# Reshaping a minibinder against PtsN

The target was PtsN, a PTS IIA-like nitrogen-regulatory protein from Rhodospirillales, and the starting design was a minibinder of 75 residues. All structures and binding effects described here were computed, and none was measured.

Target sequence: MKVRDLLSAESVIYPIRATSKKQVLEELAYHAANISGHNQRSIFDVILERERLGTTGIGRGVAIPHGKLPNLNRLYGVFGKLEKPVNFEAVDHQNIDLIFLLIAPESSGADHLQALSRISRLFRDSDVCKKLRATNDHNLLHKLLLDQAEPSSI

Starting design: SFLAALAMLFMLDAAARRGRRYLAVRFGREGGPPEEYRLPLPADDPAVERTLKRIMREEAREDGLPIEFEEREDD

Here is the predicted structure of the unmutated complex.
Amino acid sequence: MKVRDLLSAESVIYPIRATSKKQVLEELAYHAANISGHNQRSIFDVILERERLGTTGIGRGVAIPHGKLPNLNRLYGVFGKLEKPVNFEAVDHQNIDLIFLLIAPESSGADHLQALSRISRLFRDSDVCKKLRATNDHNLLHKLLLDQAEPSSI
Amino acid sequence: SFLAALAMLFMLDAAARRGRRYLAVRFGREGGPPEEYRLPLPADDPAVERTLKRIMREEAREDGLPIEFEEREDD
Repeated sequence: MKVRDLLSAESVIYPIRATSKKQVLEELAYHAANISGHNQRSIFDVILERERLGTTGIGRGVAIPHGKLPNLNRLYGVFGKLEKPVNFEAVDHQNIDLIFLLIAPESSGADHLQALSRISRLFRDSDVCKKLRATNDHNLLHKLLLDQAEPSSI
Repeated sequence: SFLAALAMLFMLDAAARRGRRYLAVRFGREGGPPEEYRLPLPADDPAVERTLKRIMREEAREDGLPIEFEEREDD
């Protein structure tokens, strides 16, 4: 499974104007509900529960909220760029401005771990993050993400 | 570090906690104590362990860190 398979025009959100961690998660859950057809409250509850176990802010302004849901039959993702950085209690104490929500079937086992790894790797690239932060247009953000998330070879 | 952040993401993945088995992942150097993370393993999905080992090895290699794995079971 490739990160680009999680990225459609509807799954790239800019700007996110929420100003708190909980508000950011609510807005992401709203968009994830729209693209998956799954219940927004259920999505919000599982990602909030996961976040309460410990931050998904992995550093350098990036967070990857995630959760597993019953009755989901594939992975869904939502990328968001925040208008103003928000405190996610990230491991390096930087506020978050780039965020990628992942929801997965309860039965997904290794697949969701692989997706989390690939998403983390994408945003580990400081050039990718710099380009995303410099881009303030939805269509350009979407194109940029697709170009950067495409595997280069084998 | 990125490797530590990724290990924490996997450790806190509560969906895999149906058994007492876990993969102990140990890495670190440069004068500090090694870091160890316990990544839950499901009882009936061996692909999870293979995937975790593959992912963590790739990231450790990118960072130039030695990494060790040990399958354990909680008492």

The binder met the target with two helices. On the first, F2 rested against target S120 and R124, A5 against target I58, L9 against target T56 and I58, and L12 against target R50, L53 and G54. Binder F10 touched target L113, and binder D13 hydrogen-bonded to target H112.

On the second helix, V48, T51, L52 and I55 followed a target helix across G109, A110, L113 and S117. Further along, binder E59 formed salt bridges with target R121 and R124, and binder D63 also paired with R124. Each step made replacements in the incumbent, the best design up to that point.

Step 1. A16R/E58R changed a loop alanine with no lasting target contact and a second-helix glutamate that grazed target R121. Computed binding went up, and the pair entered the incumbent. R16 found no steady partner in this model, while R58 put a positive charge near target R121, which would normally be unfavorable. These contacts did not explain the gain.

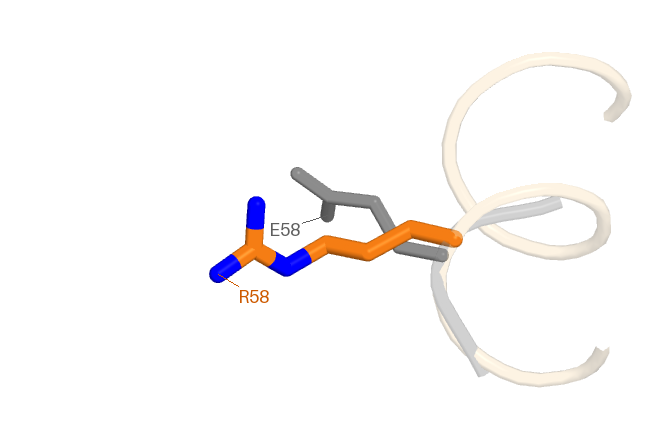
Binder E58R, with the old side chain gray and the new one orange; target residues are blue in close-ups, but none is near enough to be drawn here. In every panel, a dashed line is a polar contact in that particular model; the text counts only contacts that most of the models share.

Step 2. D63E lengthened the second-helix acid that paired with target R124. The predicted effect was neutral, so D63 stayed. E63 hardly reached the arginine, but binder E62 picked up a salt bridge to it, suggesting that a neighboring acid could cover the loss.

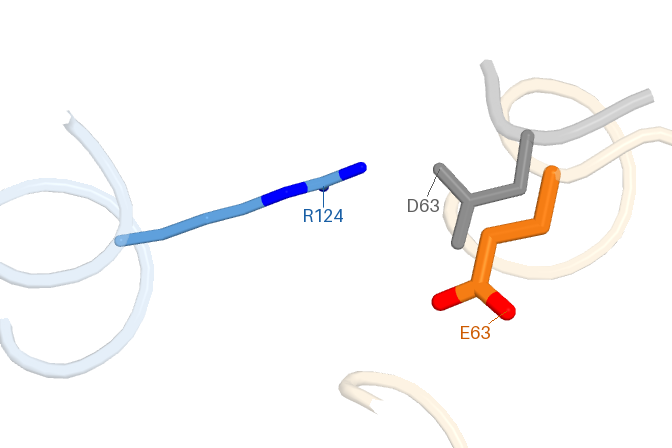
Binder D63E beside target R124.

Step 3. F2Y/E59F altered the first-helix ring lying on target S120 and R124, along with the glutamate bridging target R121 and R124. The pair was expected to hurt and was dropped. Y2 still leaned on target R124 and hydrogen-bonded to the backbone of target S120, while F59 lay against target R121. Losing the charge at binder position 59 was the likelier cost, even though binder E62 gained a bridge to target R124.

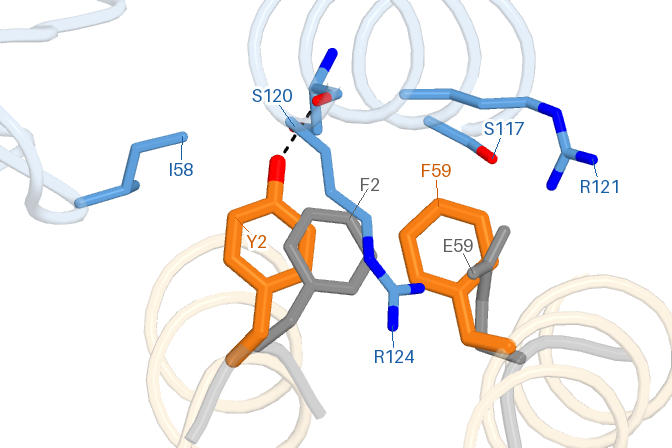
Binder F2Y/E59F with target I58, S117, S120, R121 and R124.

Step 4. L9I/V48S replaced a first-helix leucine touching target T56 and I58 and a second-helix valine sitting on target G109. Computed binding fell sharply, and the incumbent stood. I9 added target H66 to its contacts, and S48 stayed on target G109 while hydrogen-bonding to the backbone of A110. Elsewhere, binder L12 lost target L53. A small polar serine may have been a poor substitute for valine's nonpolar surface, though this step could not separate the two replacements.

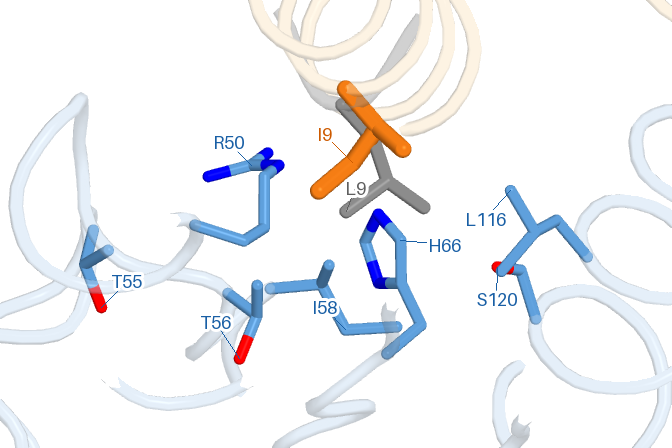
Binder L9I among target residues including T56, I58 and H66.

Step 5. V48L/P66R enlarged the same valine on target G109 and replaced a loop proline that had no steady target contact. The predicted effect was negative, and neither was kept. L48 reached target L113 as well as G109, while R66 remained unengaged. Leucine might have fitted awkwardly, or the loop might have needed proline's rigidity; the contacts did not say which.

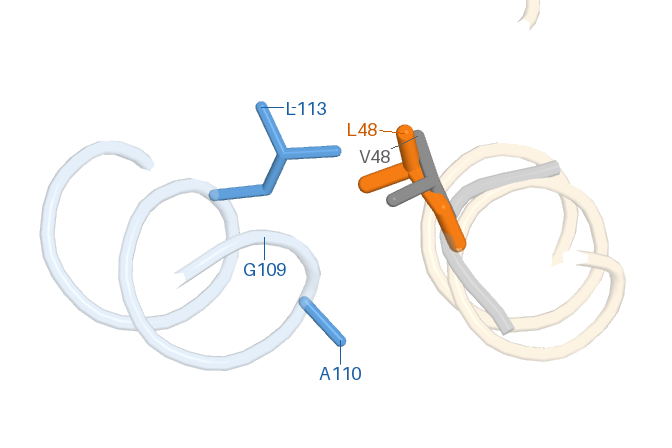
Binder V48L with target G109, A110 and L113.

Step 6. M8R put a charge on the first helix where methionine had brushed target V91. This replacement was expected to help, and it joined the incumbent. R8 made only glancing contact with target T55 and V91, too little to explain the result. A long polar side chain may simply have suited the rim of the interface better.

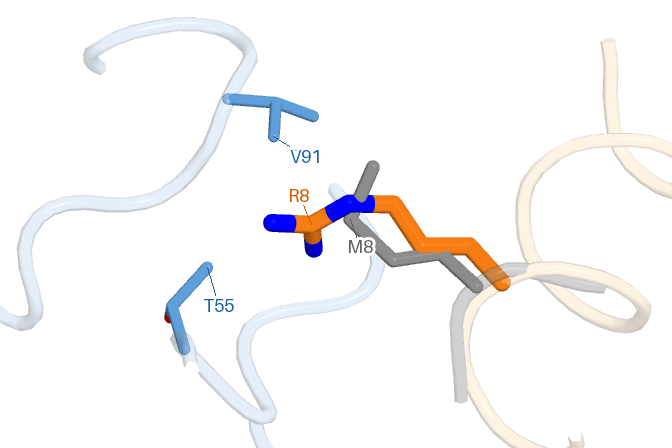
Binder M8R near target T55 and V91.

Step 7. F10I/R58V exchanged the first-helix ring on target L113 and the arginine that now lay against target R121. Computed binding went down, so both were discarded. I10 still met target L113, but V58 scarcely reached R121. Both new side chains were smaller and branched close to the backbone, which could have cost contact area or helix stability.

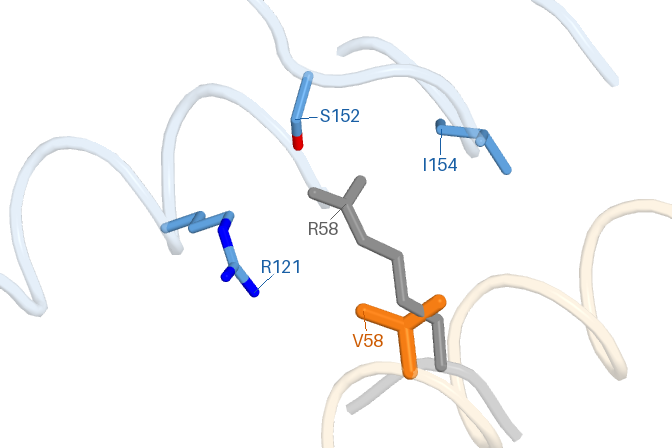
Binder R58V with target R121, S152 and I154.

Step 8. E59Y, on its own, replaced the glutamate paired with target R121 and R124. The predicted effect was negative, and E59 remained. Tyrosine hydrogen-bonded to target S117 and rested on R121, but those contacts apparently could not repay the lost salt bridges. This supported the reading of step 3, that the site between the arginines favored an acid over a ring.

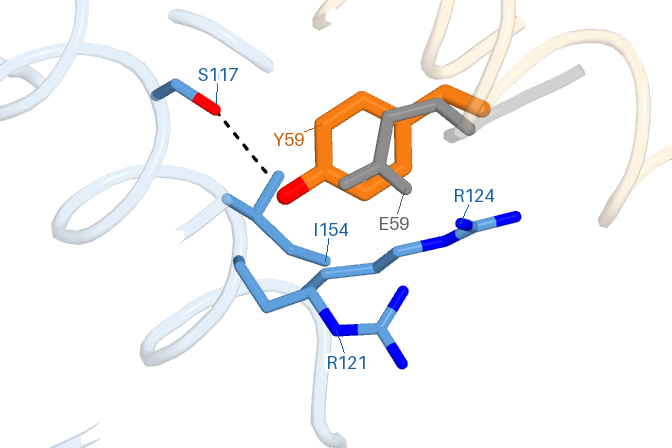
Binder E59Y with target S117, R121, R124 and I154.

Step 9. E62W placed a bulky ring where a second-helix glutamate had been bridging to target R121. Computed binding was about level, leaving the incumbent in place. W62 only skimmed target R124, and binder F10 gained contact with target L116. The bridge from E62 seemed more dispensable than those from E59.

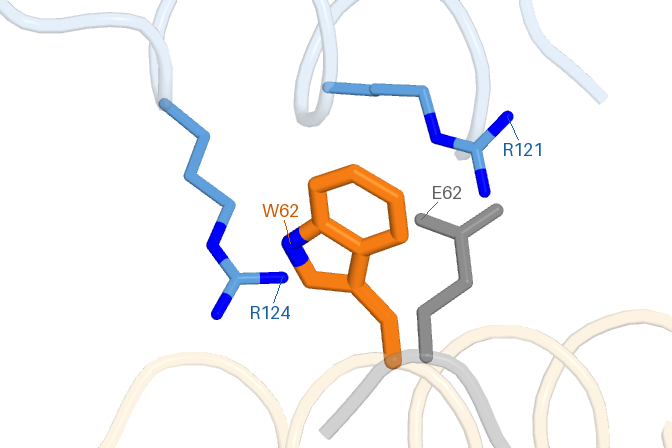
Binder E62W beside target R121 and R124.

Step 10. F10L/L52M changed one residue on each binder helix, both in contact with target L113. The combination was expected to hurt and was set aside. Both new residues still touched L113, and L10 also reached target L116, so no lost partner explained the decline. The original side chains may have matched the shape of this nonpolar patch more closely.

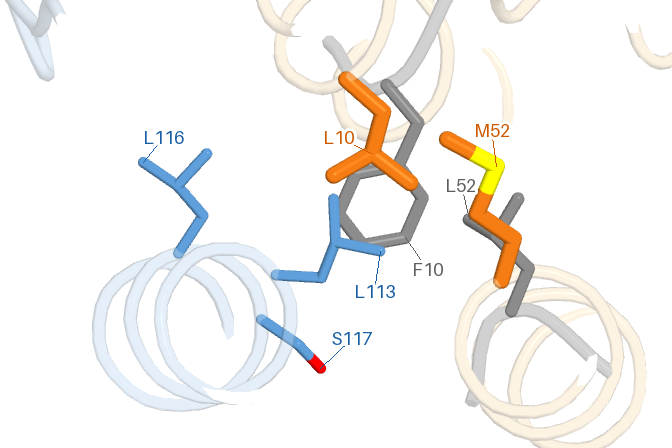
Binder F10L/L52M with target L113, L116 and S117.

Step 11. L6H/R8N altered two lightly engaged first-helix residues, the leucine near target S117 and S120 and the arginine near target T55 and V91. The predicted effect was strongly negative, and the pair was rejected. H6 pressed against both serines, and N8 made a backbone hydrogen bond to target R50. Partly burying a polar histidine could have been costly, as could giving up the arginine favored in step 6.

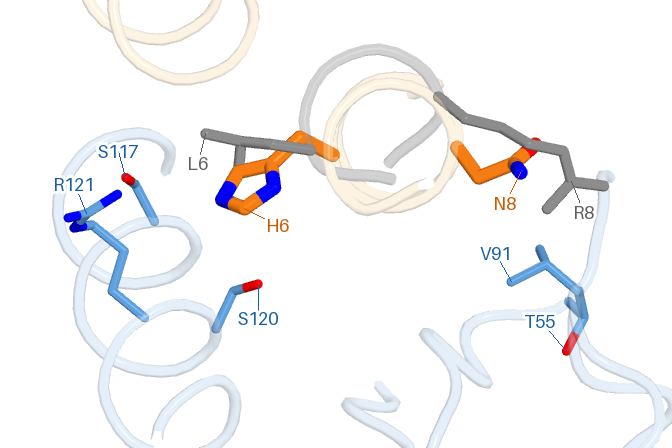
Binder L6H/R8N with target T55, V91, S117, S120 and R121.

Step 12. L9G removed a side chain that, in the incumbent, nestled against target I58, H66 and L116. Computed binding dropped, and the leucine was retained. Glycine managed only a faint contact with target R50, and binder D13 traded its hydrogen bond to target H112 for a salt bridge with R50. The replacement probably left a nonpolar hollow unfilled and may also have loosened the helix.

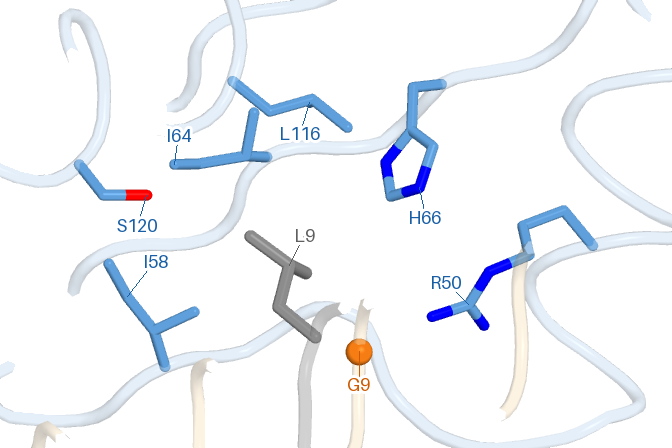
Binder L9G among target residues including R50, I58, H66 and L116.

Step 13. L9I/L39I changed that same leucine on target I58, H66 and L116, plus a strand leucine with no steady target contact. Computed binding rose, and this design became the incumbent. I9 fitted against target T56, I58, I64 and H66, binder F10 gained target L116, and I39 stayed off the interface. Isoleucine may have filled the hollow better, although I39 could have contributed through the binder's fold. Since L9I also appeared in step 4, the loss there more likely came from V48S or from that particular combination.

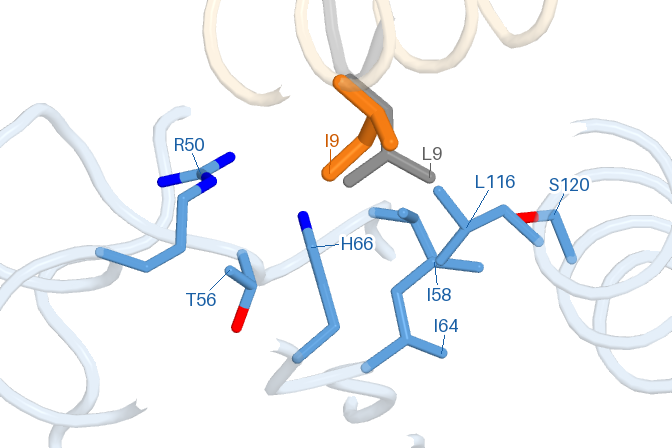
Binder L9I among target residues including T56, I58, I64 and H66.

Step 14. A47R extended a second-helix alanine that lightly touched target A110. It was expected to make little difference and was not adopted. R47 likewise only grazed A110, while binder R58 lost its close contact with target R121. The position appeared too peripheral to use the longer side chain.

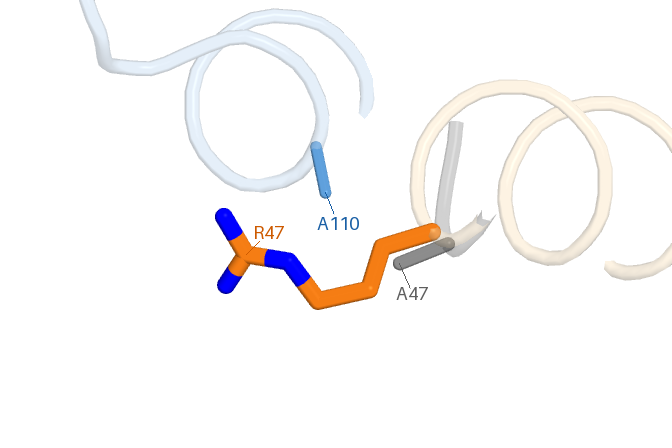
Binder A47R near target A110.

Step 15. T51I/E59K replaced the second-helix threonine on target A110 and reversed the charge that paired with target R121 and R124. The predicted effect was negative, so the incumbent held. I51 added target Q114, but K59 made no salt bridges. The first helix's contacts shifted too: F2 left target S120 for I58, G59 and R60, and binder I9 lost target I58 and H66. Repulsion between lysine and the arginines was a plausible cause, leaving the effect of T51I unknown.

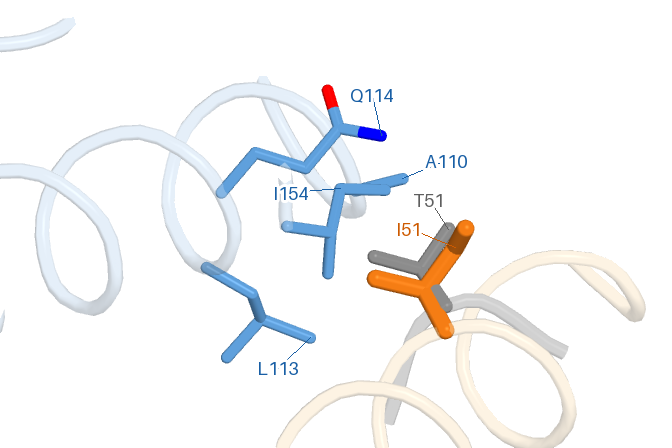
Binder T51I with target A110, L113, Q114 and I154.

Step 16. F10L/L12M changed the ring covering target L113 and L116 and the first-helix leucine spanning target R50, L53 and G54. Computed binding went down steeply, and neither was carried forward. L10 barely reached its partners, M12 held only target L53, and binder I9 lost target H66. Poorer packing along the first helix was the likely reason, with each replacement's share unresolved.

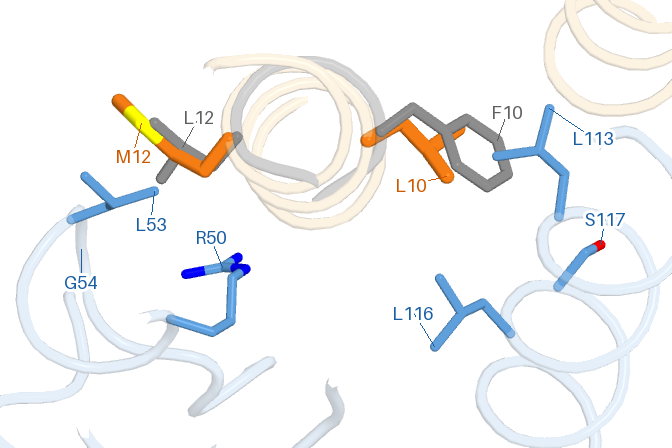
Binder F10L/L12M with target R50, L53, G54, L113, L116 and S117.

Step 17. F2Q swapped the ring on target S120 and R124 for a polar amide. Predicted binding was essentially unchanged, and F2 stayed. Q2 kept contact with target R124 and hydrogen-bonded to both the side chain and backbone of S120, while binder E62 gained a bridge to R124. Polar contacts seemed able to stand in for the ring.

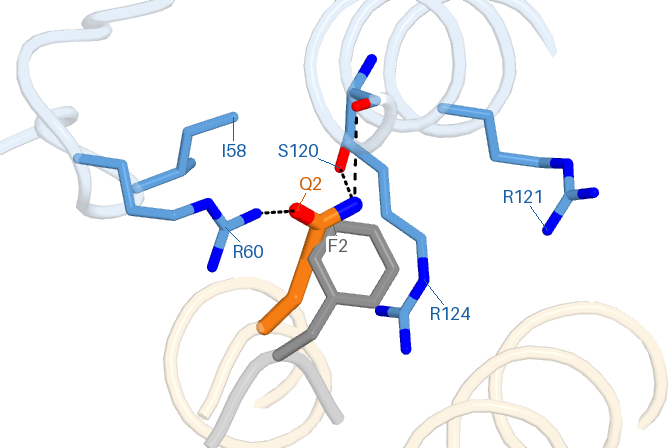
Binder F2Q with target I58, R60, S120, R121 and R124.

Step 18. L6M replaced the leucine that sat loosely by target S117 and S120. The predicted effect was neutral, and the incumbent was kept. M6 settled against target S120 with no evident benefit, suggesting that either nonpolar side chain served about equally well.

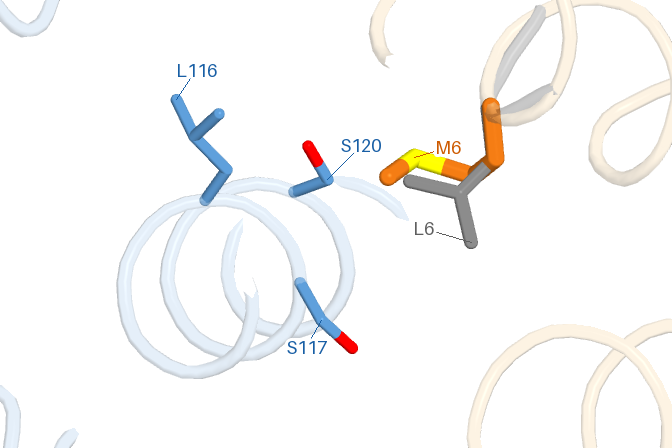
Binder L6M with target L116, S117 and S120.

The best design overall came from step 13 and carried M8R/L9I/A16R/L39I/E58R. Its computed binding was far better than that of the start, and its interface was predicted with confidence.

Final design: SFLAALARIFMLDAARRRGRRYLAVRFGREGGPPEEYRIPLPADDPAVERTLKRIMRREAREDGLPIEFEEREDD

In this model, binder R8 hydrogen-bonded to the backbone of target T55, and binder R16 formed a salt bridge with target E49. Neither interaction had been evident when those arginines were introduced, so they offered only tentative explanations for the earlier gains.

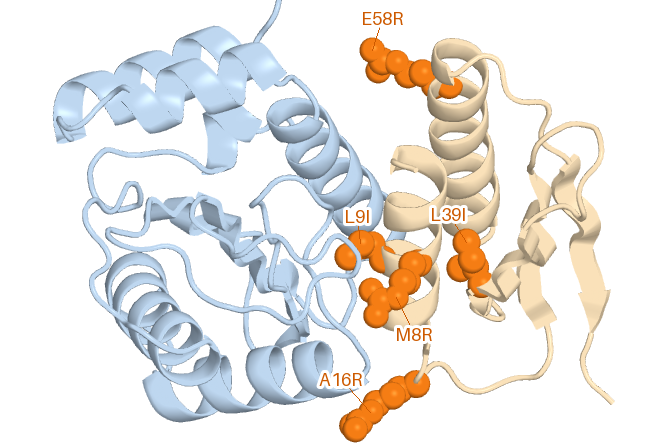
The whole final complex, with the target pale blue, the binder pale orange and the side chains that differ from the start as orange spheres.

Against this target, the predictions favored a closely fitted nonpolar center. That meant a branched hydrophobic residue at binder position 9 facing target T56, I58, I64 and H66, phenylalanine at 10 over target L113 and L116, and leucine at 12 against target R50, L53 and G54. On the second helix, V48 and L52 covered target G109 and L113. Glycine at 9 was expected to hurt, as was every variant altering binder position 10, 12, 48 or 52, although those positions were only ever changed in pairs of replacements.

Around that center, the predictions favored glutamate at binder position 59 to meet target R121 and R124, arginine at 8, and arginines at 16 and 58 taken together. Binder positions 2, 6, 47, 62 and 63 each tolerated a replacement. The changes to avoid were a ring or positive charge at 59 and, less certainly, polar residues at 6 or 48. New hydrogen bonds did not rescue computed binding in designs that gave up the central packing or the salt bridges of E59.